The target was a DUF4878 domain-containing protein from Gammaproteobacteria: MKKIGFILLCVILTACSGKPSERLIKQLVSDAILSDGGAETYRITAFEKTNGLAKNEQTYIADVRYELTFKQSFEALSEQMIDTPSDSPFETIGSGFKLMTMRMQYGDFKAGDSITKEDRVQLIKTEQGWRLDDYQ

The starting nanobody, numbered sequentially along its chain, was: EVQLVESGGGLVQPGGSLRLSCAASGRTRSIYSMGWFRQAPGQEREFVALILLSDGSTDYSDSAKGRFTISRDNAKNTVYLQMNSLKPEDTGVYFCAALLRYKLSTNYWGQGTQVTVSS

Co-folded model of the target and the binder:
């Protein structure tokens, strides 16, 4: 009874300490990297938090380092995105913008290539727990 | 959630210069890359220049290389396009665009600013 209550309080205190766990940071950042078609393009083959800073009780800054291993080449991805049906020239230009950005970020990658990325992310504490802060 | 407002367009003679500005507001911390595109009358919108905000890397279309420079003022969330040695074929509406980190499928566009190069 007493030990169960202490365990629950420790979990709550961790959330209330103003600091997200490394496991949660890994989960949130990995989910973001793999969203929006990312999981079809690459997988995460290594991930670590390299530094962290609590700016205040509601804001946390994390430095992360991760490895992406590509599942397909940039050329194959480009052909897939261009061949996707679209009724709008605006969507076609937007796909080009995304592809140019990816080429600048990752290069002319081939299936099986790996790259290491370092990123600085900001997290904000909400009623549902810590979230990536996309809104500044 | 991100708003882009272009300015700096106008009428200029061939050989002249213009500096376009794109002010970003709203959720600007999520912006991953910004770029300039242009559309001449009767033509499709085409790429001009791109800046990757993580490291400041840039890329240019062949027609822009050597004449145009994209840059960013980090303090003001503003991206510039310095256009030198302007030619009549540079005439068109210039649009600022942005992509957000972790959601590259969503494109944000400004309203455009008119550039006219005419003797």
């Amino acid at each position: 009874m007493k030990k169960i209550g202490f365990i629950l309080l420790c979990v709550i205190l961790t959330a209330c300490s103003g600091k997200p766990s490394e496991r949660l940071i890994k989960q949130l950042v990995s989910d973001a990297i793999l969203s929006d078609g990312g999981a079809e393009t690459y997988r995460i083959t290594a991930f670590e938090k390299t530094n962290g800073l609590a700016k205040n009780e509601q804001t946390y800054i994390a430095d992360v380092r991760y490895e992406l291993t590509f599942k397909q080449s940039f050329e194959a991805l480009s052909e897939q995105m261009i061949d996707t049906p679209s009724d709008s020239p605006f969507e076609t230009i937007g796909s080009g913008f995304k592809l140019m950005t990816m080429r600048m970020q990752y290069g002319d990658f081939k299936a099986g290539d790996s790259i290491t990325k370092e990123d600085r992310v900001q997290l904000i504490k909400t009623e549902q727990g810590w979230r990536l802060d996309d809104y500044q | 959630e991100v708003q882009l407002v272009e300015s700096g367009g106008g009428l200029v003679q061939p050989g002249g210069s213009l500096r376009l500005s794109c002010a970003a507001s709203g959720r600007t911390r999520s912006i991953y890359s910004m770029g300039w595109f242009r559309q001449a009358p009767g033509q499709e919108r085409e790429f001009v220049a791109l800046i990757l905000l993580s490291d400041g890397s840039t890329d240019y279309s062949d027609s822009a290389k050597g004449r145009f420079t994209i840059s960013r003022d980090n303090a003001k969330n503003t991206v510039y396009l310095q256009m030198n040695s302007l030619k009549p074929e540079d005439t068109g509406v210039y649009f600022c665009a942005a992509l957000l980190r972790y959601k590259l499928s969503t494109n944000y566009w400004g309203q455009g600013t008119q550039v006219t190069v005419s003797s």

All structures and outcomes here were computed, and none was checked by experiment.

We began with L52S in CDR2, where the leucine lay against target M104. The replacement was predicted to weaken binding and was dropped. Serine hydrogen-bonded to target Q105, which probably did not repay the loss of leucine's nonpolar contact.

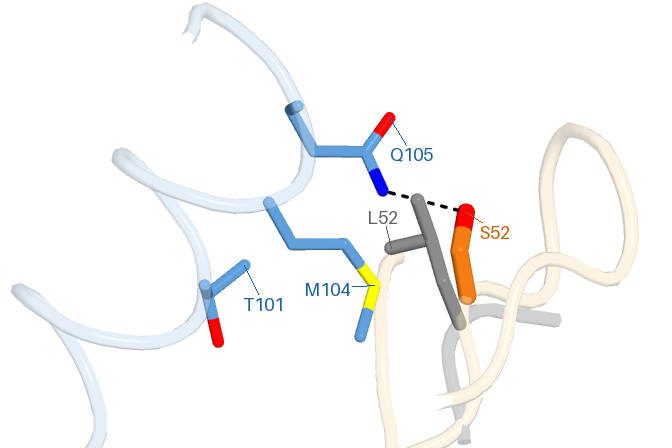
L52S near target M104 and Q105, with the old side chain gray, the new one orange and target residues blue. Only one of the repeated predictions is pictured each time, with dashes for its possible hydrogen bonds; only those that persist from model to model count as bonds in the text.

Next came S30T/S54W. In CDR1, S30 hydrogen-bonded to the backbone of target D134, while S54 in CDR2 grazed target Q105. Predicted binding hardly changed, so neither replacement stayed. Threonine touched D134 without the bond, and tryptophan leaned on Q105, so small effects may have cancelled.

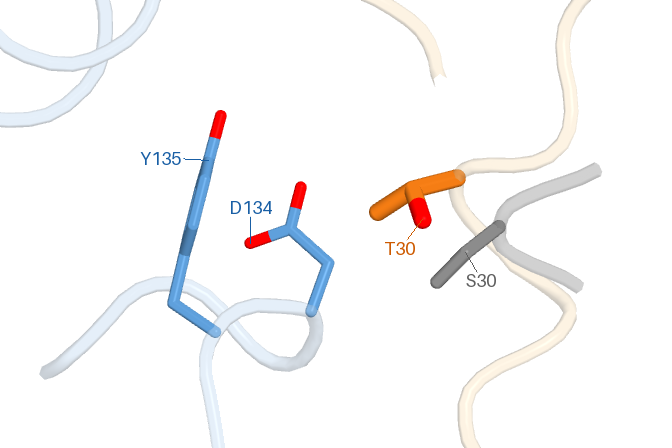
S30T beside target D134 and Y135.

T28V replaced a CDR1 threonine that brushed target Q136. It was expected neither to help nor to hurt, and was set aside. Valine found no lasting contact, suggesting that this side chain mattered little.

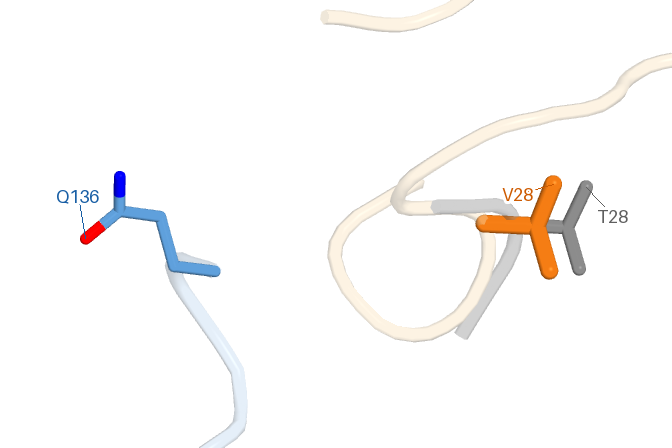
T28V beside target Q136.

L99N/K103G changed CDR3, where L99 rested on target F97 and T101, and K103 skimmed target D36. The pair was predicted to bind more tightly and became the working design. Asparagine stayed against F97 and hydrogen-bonded to its backbone and to T101. The binder backbone at G103 and L100 bonded to target K98. Removing a positive charge near that lysine may have helped, but neither replacement could be credited alone.

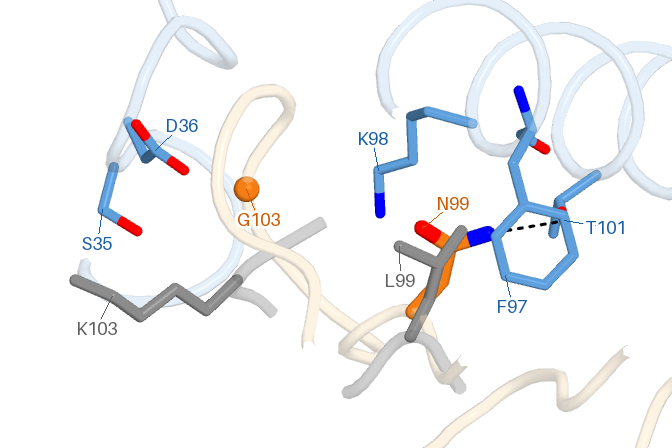
L99N/K103G among target D36, F97, K98 and T101.

In M34V/S105G, the CDR1 methionine had only glanced off target F97, while the CDR3 serine bonded to target D36 through side chain and backbone. The result was a predicted gain, and both were carried forward. Valine remained marginal, whereas the glycine backbone bonded to target K98. Glycine's flexibility may have let the loop settle better, though its effect was not isolated.

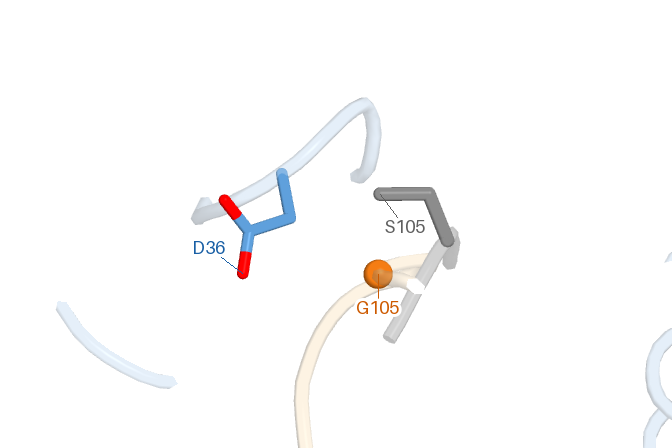
S105G beside target D36.

Y32G removed a CDR1 ring that lay across target T101 and Q105. This was predicted to strengthen binding, and it joined the working design. Glycine made no stable contact, although binder L52 now reached Q105. The contacts alone did not explain the gain.

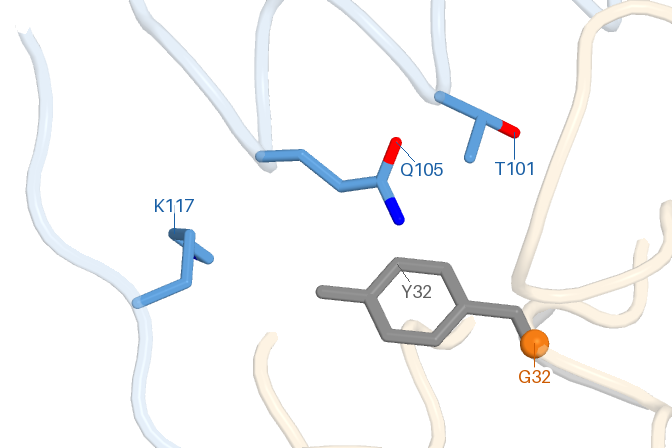
Y32G near target T101, Q105 and K117.

S33I/A98Y replaced a CDR1 serine hydrogen-bonded to target T101 and a CDR3 alanine scarcely touching target F97. The predicted loss was large, and both were discarded. Isoleucine met F97 and T101 but had no hydroxyl for the bond, and tyrosine gained no real contact. The missing bond or the added bulk could have been responsible.

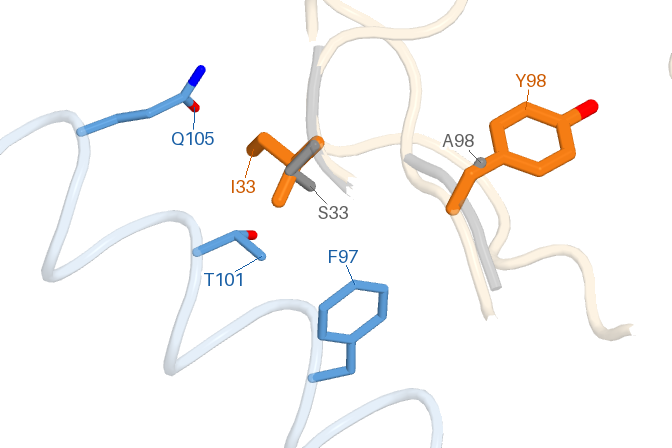
S33I/A98Y near target F97, T101 and Q105.

L52R revisited the leucine that now touched target M104 and Q105. This design was predicted to bind more weakly, so leucine stayed. Arginine kept both contacts and bonded to the M104 backbone, but sat near positively charged target K117, and binder S33 lost its bond to target T101. Together with the serine result, this suggested a preference for a nonpolar side chain.

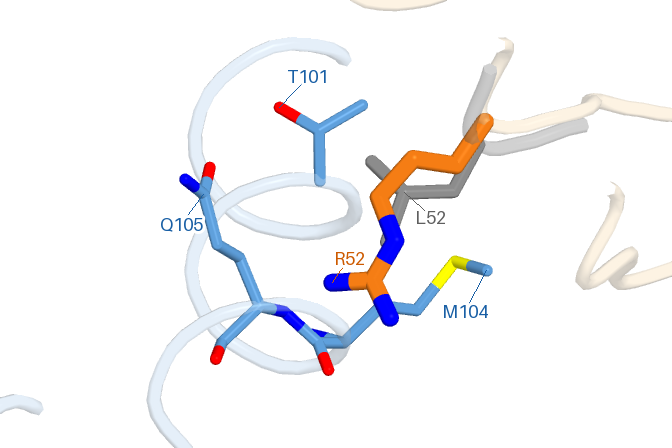
L52R near target T101, M104 and Q105.

Y102L/L104S altered two CDR3 residues. The tyrosine nestled against target V29, A32 and I33 and hydrogen-bonded to target D119. The leucine covered target G37, G38, T41 and M102, its backbone bonded to that of target D36. The pair was expected to hurt badly and was rejected. L102 retained only A32 and I33, while S104 traded leucine's packing for bonds to target D36 and K98. Both smaller side chains probably left surface uncovered.

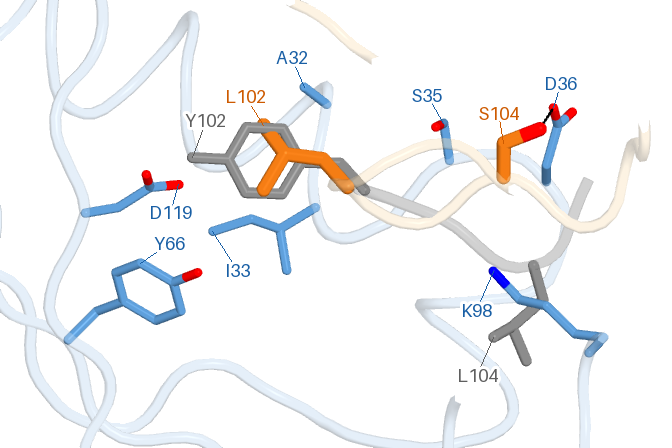
Y102L/L104S among target A32, I33, D36, K98 and D119.

T28E/Y102N changed the same tyrosine along with T28, whose backbone now bonded to that of target D134. Binding was predicted to weaken sharply, and the working design stood. Asparagine touched only target I33, and glutamate put a negative charge near D134. Lost packing and repulsion were both plausible causes.

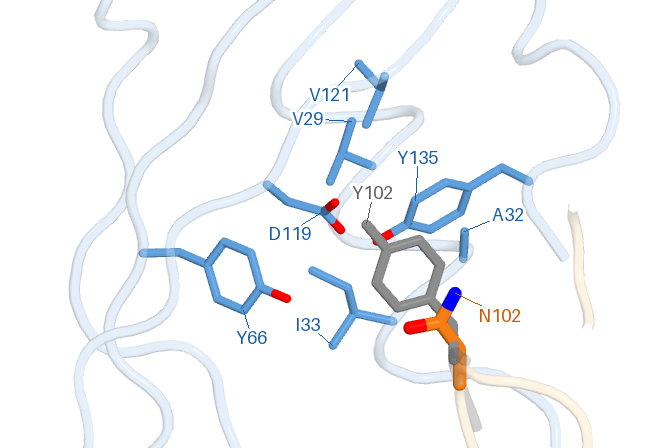
Y102N among target V29, A32, I33 and D119.

R27K exchanged a CDR1 arginine that lay along target D134 and Y135 and formed a salt bridge with the aspartate. Predicted binding held steady, and arginine was retained. Lysine touched both residues without the bridge, which therefore seemed dispensable.

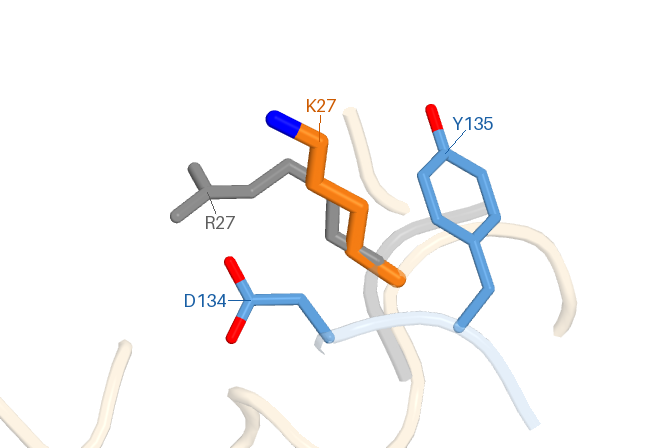
R27K beside target D134 and Y135.

G103K/N107A restored lysine where glycine had lightly brushed target A32, I33, S35, D36 and Y42. It also replaced a CDR3 asparagine that touched target G94 and F97 and bonded to the G94 backbone. A large predicted loss ruled the pair out. Lysine bonded to target S35 and, through its backbone, to target K98, while alanine kept only F97. The new bonds apparently could not offset losing the G94 bond, glycine's flexibility, or both.

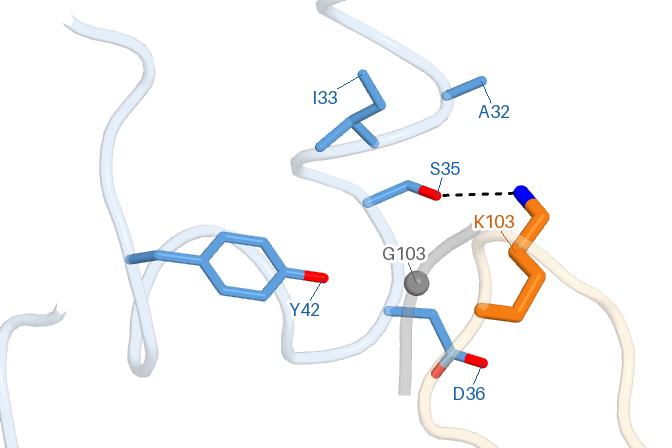
G103K near target S35, D36 and Y42.

Y102K/G103F replaced that glycine together with the tyrosine seated on target V29, A32 and I33. This design was predicted to bind far more weakly and went no further. Lysine left that patch for a salt bridge with target D36, and phenylalanine reached target T41, Y42, L77, M102 and Y106. The loop had probably shifted, and its new contacts seemed poor substitutes for the tyrosine's.

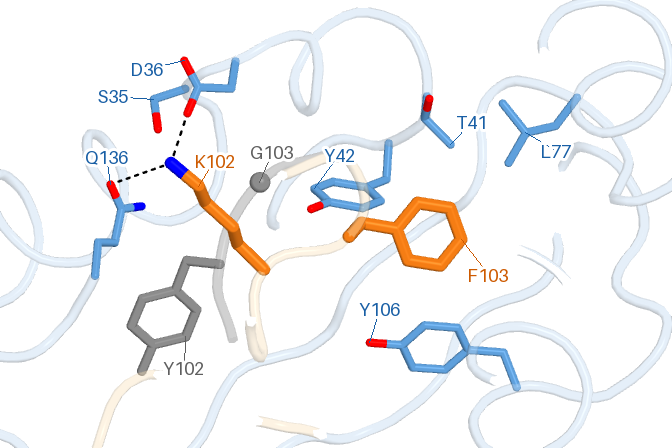
Y102K/G103F among target D36, T41, Y42, L77 and Y106.

Y102F removed just the hydroxyl that bonded to target D119. The prediction was essentially unchanged, and tyrosine remained. Phenylalanine lay against target A32, I33, D119 and V121, suggesting that the aromatic ring mattered more than the hydrogen bond.

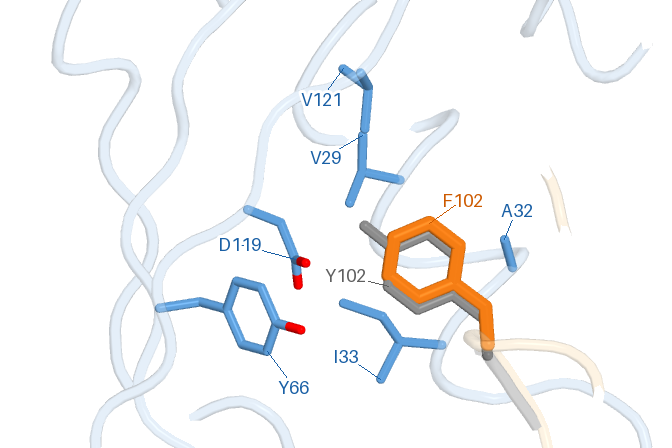
Y102F among target A32, I33, D119 and V121.

G35S/L104K changed a CDR1 glycine at the fringe of target F97 and the leucine covering target G37, G38, T41 and M102. It was expected to hurt severely and was not kept. The binder could no longer be placed reliably, so no new contacts could be read. A charge in leucine's niche or crowding at binder position 35 might have been to blame.

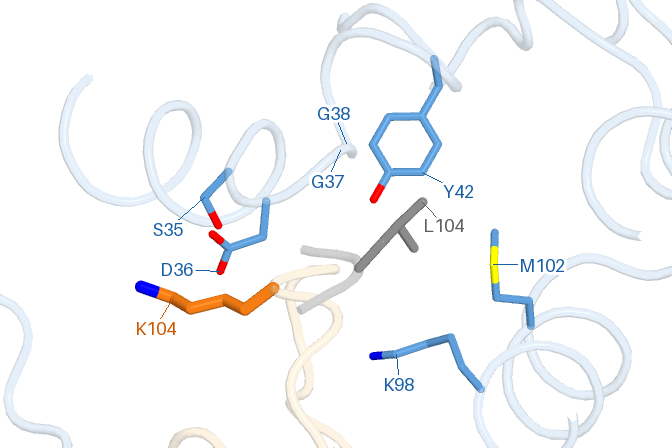
L104K, laid onto the working design's pose, near target D36, G37, G38, K98 and M102.

R27W returned to the arginine alongside target D134 and Y135. It brought neither a predicted gain nor a loss, and was left out. Tryptophan touched only D134, again suggesting a tolerant position.

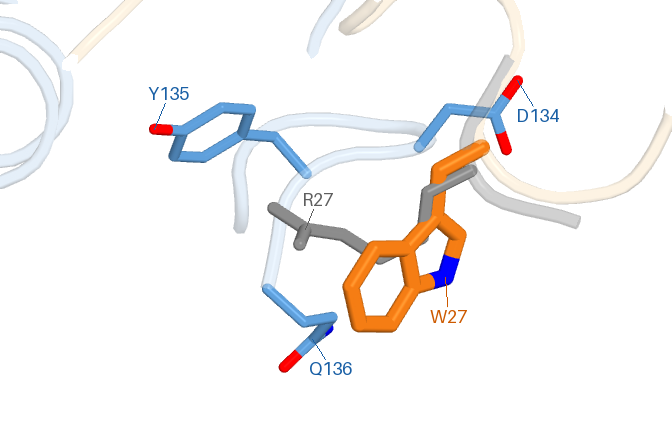
R27W near target D134, Y135 and Q136.

The best design overall thus carried Y32G/M34V/L99N/K103G/S105G. It had a confidently modelled interface and was predicted to bind far more tightly than the starting nanobody. Its sequence was: EVQLVESGGGLVQPGGSLRLSCAASGRTRSIGSVGWFRQAPGQEREFVALILLSDGSTDYSDSAKGRFTISRDNAKNTVYLQMNSLKPEDTGVYFCAANLRYGLGTNYWGQGTQVTVSS

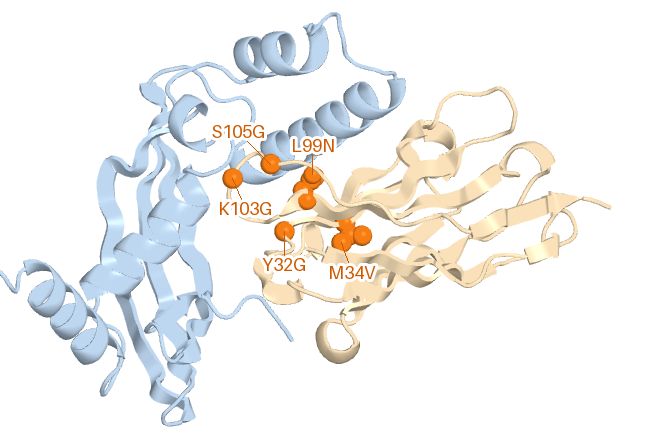
The final complex, with the target pale blue, the binder pale orange and the changed side chains as orange spheres.

So what did this target want? The predictions favored nonpolar cover for the target's helical surface at F90, I93, F97, M100 and M104. Binder F37, R45, F47, L50, A97 and W109 supplied much of it, though they were never varied. At its edge, binder L52 did better than a small polar or a positively charged residue. Compact polar side chains added hydrogen bonds, from binder S33 and N99 to target T101 and from binder N107 to the backbone of target G94.

In CDR3, the predictions favored an aromatic ring at 102 against target A32 and I33, leucine at 104 against target T41 and M102, and glycines at 103 and 105, although most of that evidence came from paired replacements. Binder R101, also never varied, formed a salt bridge with target D119. In CDR1, glycine was preferred to tyrosine at 32. Binder residues 27 to 30 ran along target D134, with R29 bridging to target D133 and position 27 tolerating quite different side chains.

The changes to avoid were those seen in designs with large predicted losses: removing the ring at 102, making 104 polar or charged, enlarging 103, trimming N107, adding bulk at 33, 35 or 98, and placing an acidic side chain beside target D134.